The target was a nuclear transport factor 2 family protein from Acetobacteraceae: MDSADPATLPTVARLTELYDEYARGNRNVLFDALAEDVVWTSNGGRILPWSGRHTGRAGVEAYFRHLDGEVAIIGYAVERVIAQGDWVIVMAKARARFRNGEEWILAKVDLVRMDGDRIAEFQEYYDSAGLEFAMAPTGGVTRLAGAAALPSMVLAAASPTAGDGGGQGVA

The starting antibody Fv, numbered sequentially along each chain, was: VH: EVKLVESGGGLVKPGGSLKLSCTASGISDSSLRQSWVRQIPEKRLEWVASIHTDTLIEYPDSVKGRFTISRDNVRNILYLQMSSLRSEDTALYYCARGNVIDYWGQGTLVTVSS VL: DIVMTQAAFSNPVTLGTSASISCRSTKSLLLAEGLILLYWYLQKPGQSPQLLIYQASKRLSGVPDRFSSSGSGTDFTLRISRVEAEDVGVYYCAQDAEIPYTFGGGTKLEIK

In silico complex, binder last:
Amino acid sequence: MDSADPATLPTVARLTELYDEYARGNRNVLFDALAEDVVWTSNGGRILPWSGRHTGRAGVEAYFRHLDGEVAIIGYAVERVIAQGDWVIVMAKARARFRNGEEWILAKVDLVRMDGDRIAEFQEYYDSAGLEFAMAPTGGVTRLAGAAALPSMVLAAASPTAGDGGGQGVA
Amino acid sequence: EVKLVESGGGLVKPGGSLKLSCTASGISDSSLRQSWVRQIPEKRLEWVASIHTDTLIEYPDSVKGRFTISRDNVRNILYLQMSSLRSEDTALYYCARGNVIDYWGQGTLVTVSS
Amino acid sequence: DIVMTQAAFSNPVTLGTSASISCRSTKSLLLAEGLILLYWYLQKPGQSPQLLIYQASKRLSGVPDRFSSSGSGTDFTLRISRVEAEDVGVYYCAQDAEIPYTFGGGTKLEIK
Repeated sequence: MDSADPATLPTVARLTELYDEYARGNRNVLFDALAEDVVWTSNGGRILPWSGRHTGRAGVEAYFRHLDGEVAIIGYAVERVIAQGDWVIVMAKARARFRNGEEWILAKVDLVRMDGDRIAEFQEYYDSAGLEFAMAPTGGVTRLAGAAALPSMVLAAASPTAGDGGGQGVA
Repeated sequence: EVKLVESGGGLVKPGGSLKLSCTASGISDSSLRQSWVRQIPEKRLEWVASIHTDTLIEYPDSVKGRFTISRDNVRNILYLQMSSLRSEDTALYYCARGNVIDYWGQGTLVTVSS
Repeated sequence: DIVMTQAAFSNPVTLGTSASISCRSTKSLLLAEGLILLYWYLQKPGQSPQLLIYQASKRLSGVPDRFSSSGSGTDFTLRISRVEAEDVGVYYCAQDAEIPYTFGGGTKLEIK
């Protein structure tokens, strides 16, 4: 399977429509497109309240409630879509505004398994360490200071957005 | 069909207060960004406030500290509490909904005059 | 603040001909590939604004395909092919890239 299969075109078109609606903030269209037994996985660390494995519509709704407690997604753009079989890989950027007032452009990759016109499986991957840093009340400094008091070690932080495209990915 | 209906405008003296309301129908997604935008009588549009989540709220410096956006997601109502009103706040106030600000109400007129 | 600049008037147009409306921002609105936070609104006489174009090039569902938008990071153009009587009104560009979010002064389109 070394090229786009014409049979994947309806699947890609459907998922692209769902991502466009998500970019506009229309989450009910997304929820109505979930398979009943959908598995929704986020690769966040233990400190990210939306991370982990969620099942069913209720699980995905809980995922978004936790996400909304910390982050507003105020822009979303799909960059590339790659499909093979039932799986679609979506490369995207999310514009995220945090409670501490910082804004980041977050790069992410989503792995989506489609079953007909419904999402059966969703896995997202992003820089969870950068996101934990961005979400800290002081922009990450307090977390590092509390963890080990390591004077010369600072986790590589995703840069706050300054109106260019240099951000890190997050869901 | 999405409908947004503003209310609560009126005439108020400088230094006074008003609370605007916006009732939405035909839209069930409570996660959408909700905003207030005002139109100054000579046709200038000015963004006034946005609420993305109950804890993620944005204002321009011109109204920060004087205006408070809030919402009741159960009743699907958006509010704008205005205080310390100035003559410069005289405008038609629209509520809007959507992350791309795609749904607008008809507006409610606020006049600040002594 | 990002200032959005538009001419206040366009020349009146004949029905069925094309019109172009320009907008310039003082700062680039390109935040990432595919994420250009420029918006076009139409305010018809006596009505509230209505969104036509979001993210610089995406036409809102229900907006006729005779509306299109193009632009670089600071220079943008809304094009209307085959202008109709219902297109009369004031066209606003807006940016959503940086607080405060700002609108242009509007460009009035009239039919001859």

Every structure and effect on binding described here was computed, not measured.

The first variant, VH H52Y/D54N, changed CDR-H2, where His52 lay against target Ala72 and Ile74 and Asp54 had no lasting partner. With these replacements, predicted binding improved, and the variant became the parent sequence. Tyr52 kept both contacts, while Asn54 hydrogen-bonded to the target backbone at Asp68, Glu70 and Arg97. Removing a negative charge near two acidic residues plausibly helped, though neither replacement was tested alone.

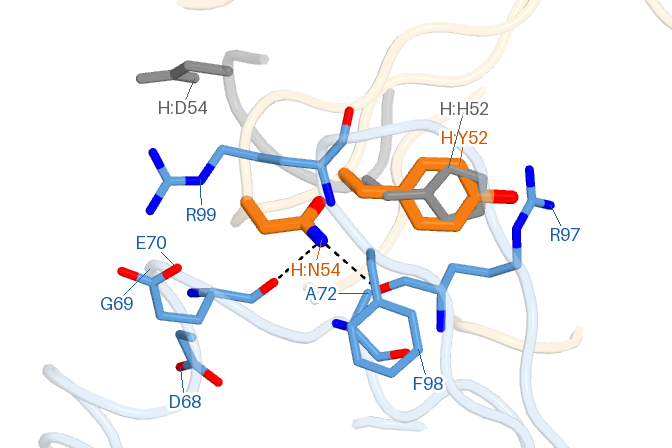
VH H52Y/D54N near target Asp68, Glu70 and Ala72, with old side chains gray, new ones orange and target residues blue. Dashes in these pictures mark polar contacts in a single prediction; the description keeps to bonds found in a majority of the models.

VH N54G with VL G34F altered that asparagine and a glycine that grazed target Ala77. Relative to the parent sequence, the variant was predicted to bind far worse. VL Phe34 reached target Glu79, but VH Gly54 lost the hydrogen bonds, perhaps because glycine lacks the amide and loosens the loop.

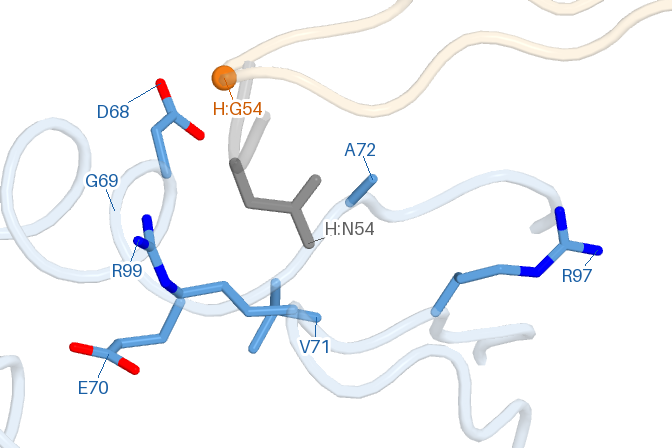
VH N54G near target Asp68, Glu70 and Arg97.

VL Q55R/Y101R replaced residues hydrogen-bonded to the target's Tyr76 backbone and Arg97, respectively. The predicted binding outlook was negative. VL Arg55 kept its bond and added a salt bridge to target Asp20, but VL Arg101 lost contact, possibly repelled by the target's nearby arginines.

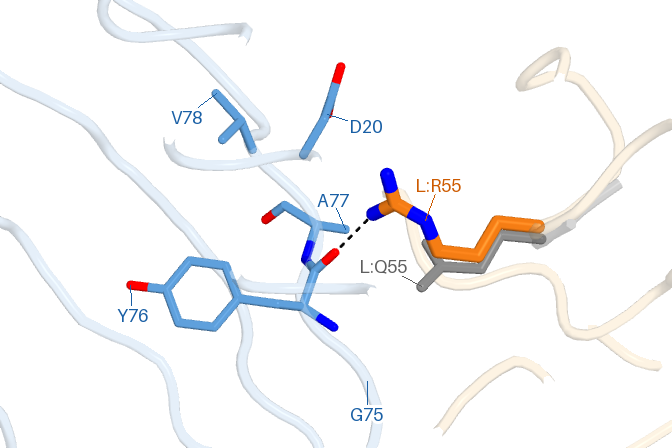
VL Q55R near target Asp20 and Tyr76.

VH E58D/G98N shortened a glutamate paired with target Arg97 and replaced a CDR-H3 glycine that brushed target Arg24. The bottom line was improved predicted binding, making this the parent sequence. VH Asp58 preserved the salt bridge, and VH Asn98 settled against target Gly25, hydrogen-bonding to its backbone. That added anchor may explain the gain, though the shorter acid could also have contributed.

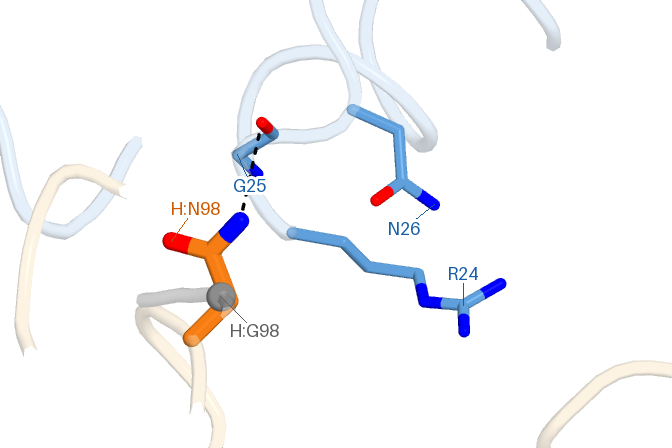
VH G98N near target Arg24, Gly25 and Asn26.

VH L56V with VL L37V trimmed leucines resting on target Arg97 and Arg95, respectively. When both were introduced, modelled binding declined. VH Val56 touched more target residues, but neighboring VH Asn54 lost its bonds to target Asp68 and Glu70, and VL Val37 scarcely reached Arg95. Leucine's length may better suit the hydrocarbon stems of these arginines.

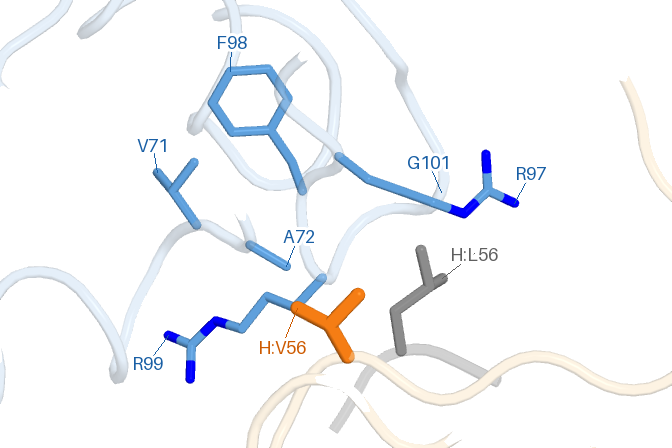
VH L56V near target Ala72, Arg97 and Arg99.

VH N98E with VL K58Y replaced the asparagine bonded to target Gly25 and a lysine paired with target Asp20. Against the parent sequence, predicted binding was far weaker. Neither new residue kept its predecessor's interaction, and the antibody shifted on the target, probably because two polar anchors went at once.

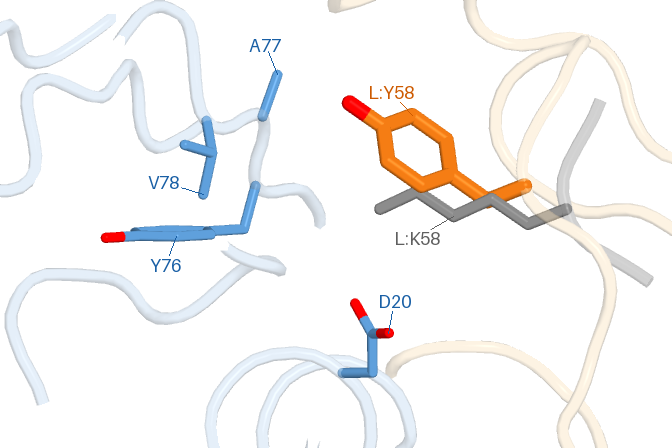
VL K58Y near target Asp20, Ala77 and Val78.

VL S28N/L60D changed a serine with no regular target contact and a leucine lying against target Arg24. The computed outlook was neutral, and the parent sequence was retained. VL Asn28 remained unengaged, while VL Asp60 formed a salt bridge with Arg24, apparently an even trade for the nonpolar contact.

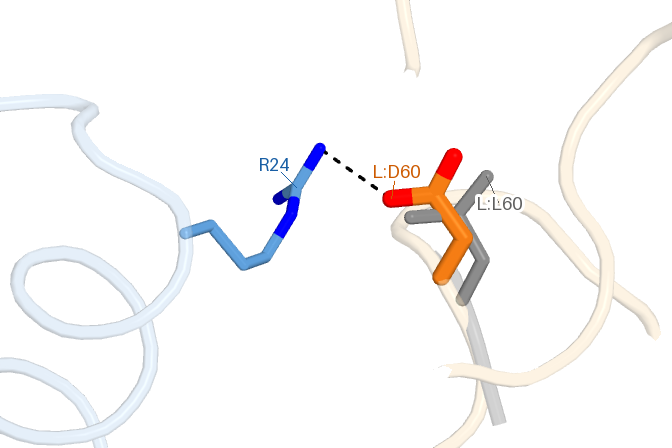
VL L60D beside target Arg24.

VH D58G with VL S28A removed the acid paired with target Arg97 and changed the same idle serine. The upshot was poorer predicted binding. Neither new residue engaged the target. Since VL position 28 made no lasting contact in any form tried, the missing salt bridge was the likelier cause.

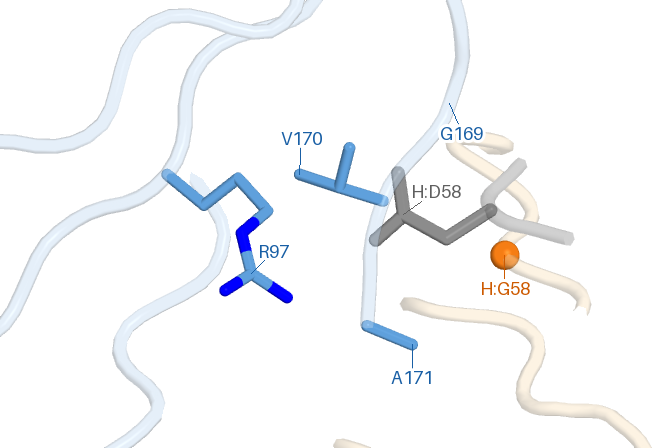
VH D58G near target Arg97.

VH D102L/Y103L replaced an aspartate that formed a salt bridge with target Arg24 and a tyrosine that skimmed it. With these in the parent sequence, predicted binding fell. Both leucines lacked stable contacts, and VH Asn98 let go of target Gly25, suggesting that the charge pair had helped position CDR-H3.

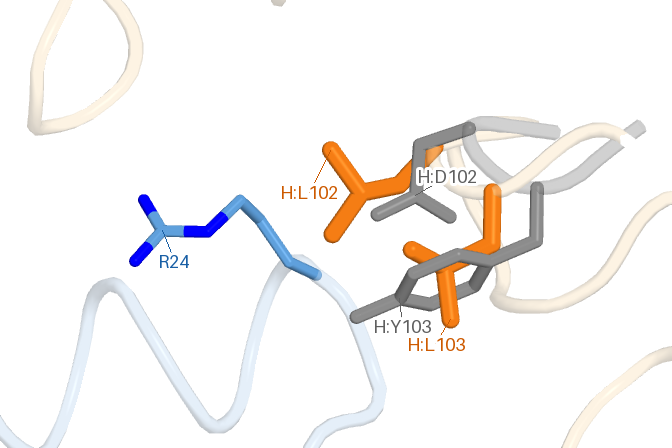
VH D102L/Y103L near target Arg24.

VH L56F with VL E33D changed the leucine on target Arg97 and a CDR-L1 glutamate that paired with target Arg80, close to the like-charged Glu79. Compared with the parent sequence, the variant was expected to bind far worse. VH Phe56 added contact with target Gly101, while VL Asp33 lay against target Lys93 and Ile105 instead. The shorter acid may have been unable to reach Arg80.

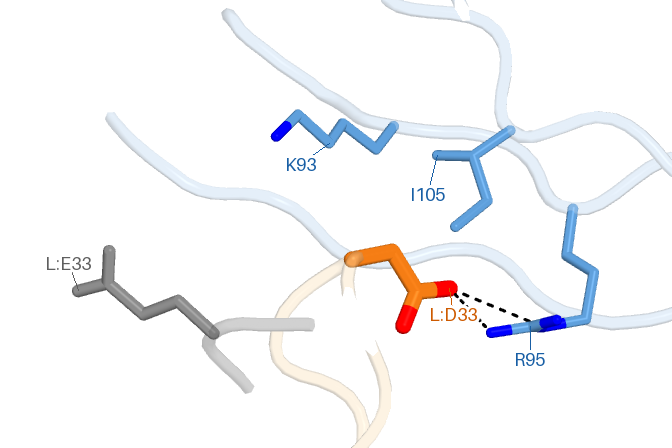
VL E33D near target Lys93, Arg95 and Ile105.

VH T53P with VL L31D replaced a threonine touching target Asp68 and a leucine touching target Ile105. The predicted outlook was strongly negative. VH Pro53 kept its contact, but VL Asp31 largely left Ile105. A carboxylate is a poor partner for isoleucine, and proline may also have strained CDR-H2.

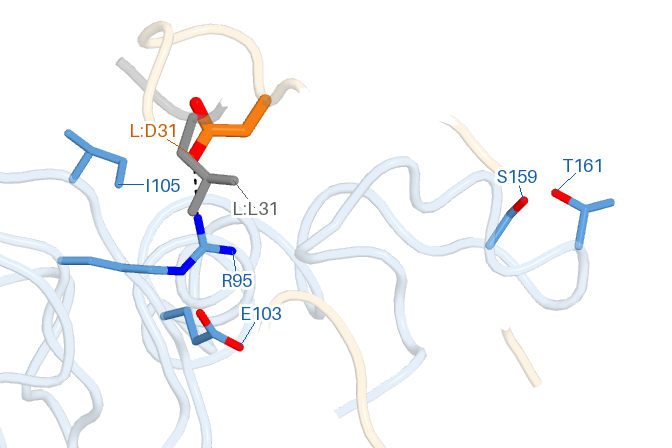
VL L31D near target Arg95, Glu103 and Ile105.

VH Y52W/N98Y enlarged the tyrosine on target Ala72 and Ile74 and the asparagine bonded to target Gly25. The net result was much poorer predicted binding. Both rings touched the same residues, but the Gly25 hydrogen bond vanished, as did that from VH Asn99 to target Ala23. The extra bulk may have disturbed these close backbone contacts.

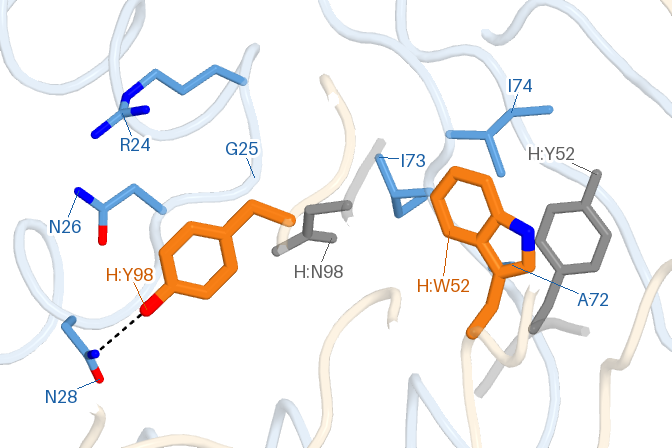
VH Y52W/N98Y near target Gly25, Ala72 and Ile74.

VH T53F/D102T revisited the threonine on target Asp68 and the aspartate paired with target Arg24. When these were introduced, modelled binding dropped sharply. VH Phe53 spread over target Gly69 through Ala72, Phe98 and Arg99, but VH Tyr52 left target Ile74 and VH Thr102 could not supply the salt bridge. The broader contact apparently failed to repay those losses.

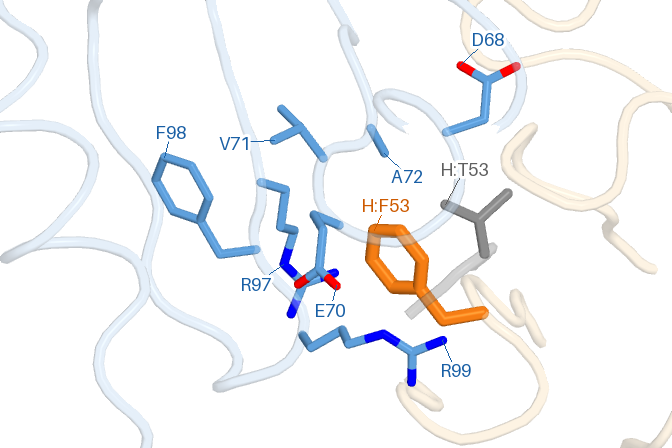
VH T53F near target Asp68, Val71 and Phe98.

VH T53Y with VL L37D changed that threonine again, along with the leucine on target Arg95. Relative to the parent sequence, predicted binding was weaker. VH Tyr53 added contact with target Gly69 and VL Asp37 paired with Arg95, yet VH Asn98 lost its bond to target Gly25. The new contacts themselves did not explain the decline.

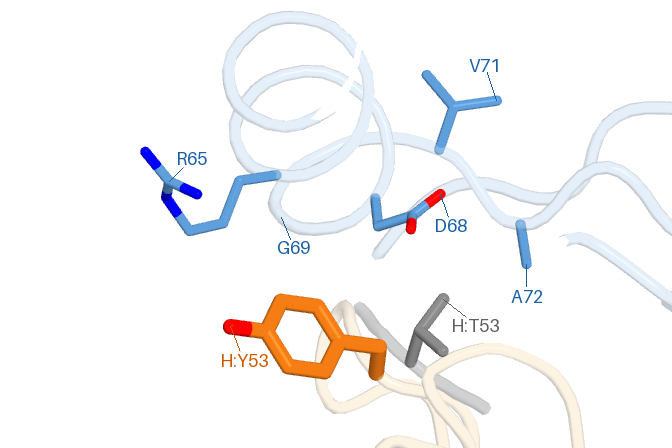
VH T53Y near target Asp68 and Gly69.

VH V100R with VL Y101F replaced a valine against target Arg24 and a tyrosine by then only brushing target Arg95. The computed outlook was markedly negative. VH Arg100 paired with target Asp20 but sat close to Arg24, VL Phe101 had no lasting contact, and VH Asn98 left target Gly25. Repulsion between the arginines may have unsettled CDR-H3.

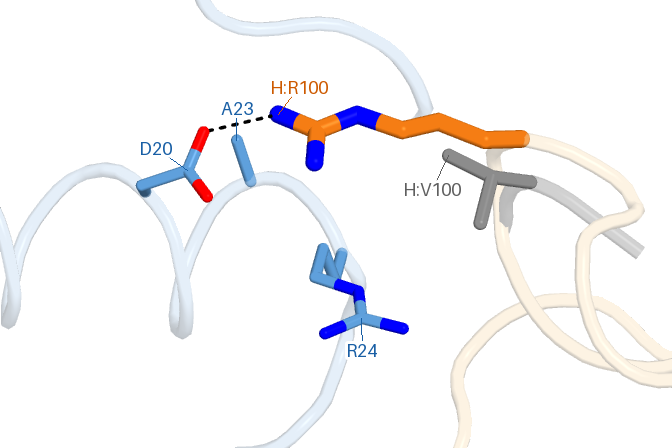
VH V100R near target Asp20, Ala23 and Arg24.

The best design overall carried VH H52Y/D54N/E58D/G98N with VL unchanged, and was predicted to bind far better than the start, with a confidently modelled interface: VH: EVKLVESGGGLVKPGGSLKLSCTASGISDSSLRQSWVRQIPEKRLEWVASIYTNTLIDYPDSVKGRFTISRDNVRNILYLQMSSLRSEDTALYYCARNNVIDYWGQGTLVTVSS VL: DIVMTQAAFSNPVTLGTSASISCRSTKSLLLAEGLILLYWYLQKPGQSPQLLIYQASKRLSGVPDRFSSSGSGTDFTLRISRVEAEDVGVYYCAQDAEIPYTFGGGTKLEIK

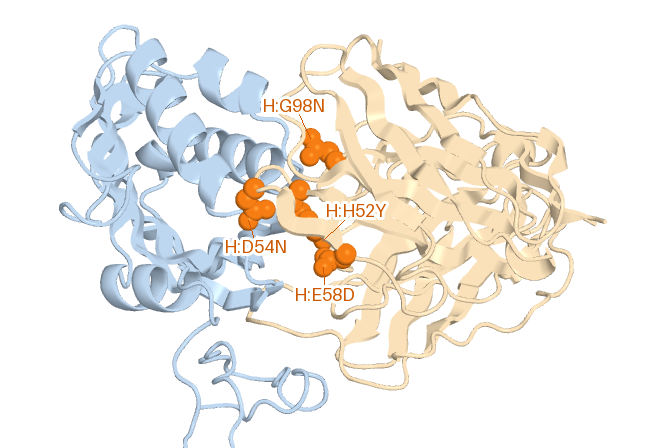
The final complex, with the target pale blue, the binder pale orange and side chains that differ from the start as orange spheres.

The predictions favored a binder that met this target's exposed backbone with small polar residues and its arginines with acids or aliphatic side chains. Asparagines at VH 54, 98 and 99 held the target backbone around Asp68 to Glu70 and Ala23 to Gly25. Acids at VH 58, VH 102 and VL 33 paired with target Arg97, Arg24 and Arg80, while VL Lys58 met target Asp20. VH Tyr52 covered target Ala72 and Ile74, and leucines at VH 56, VL 37 and VL 31 lay on target Arg97, Arg95 and Ile105. VL 60 accepted either leucine or aspartate.

Because replacements came in pairs, the lessons for single positions remain inferences. The predictions argued against removing the established salt bridges, putting rings at VH 53 or 98, placing an acid against target Ile105, or bringing more positive charge near the target's arginines. New contacts did not rescue variants that gave up existing anchors.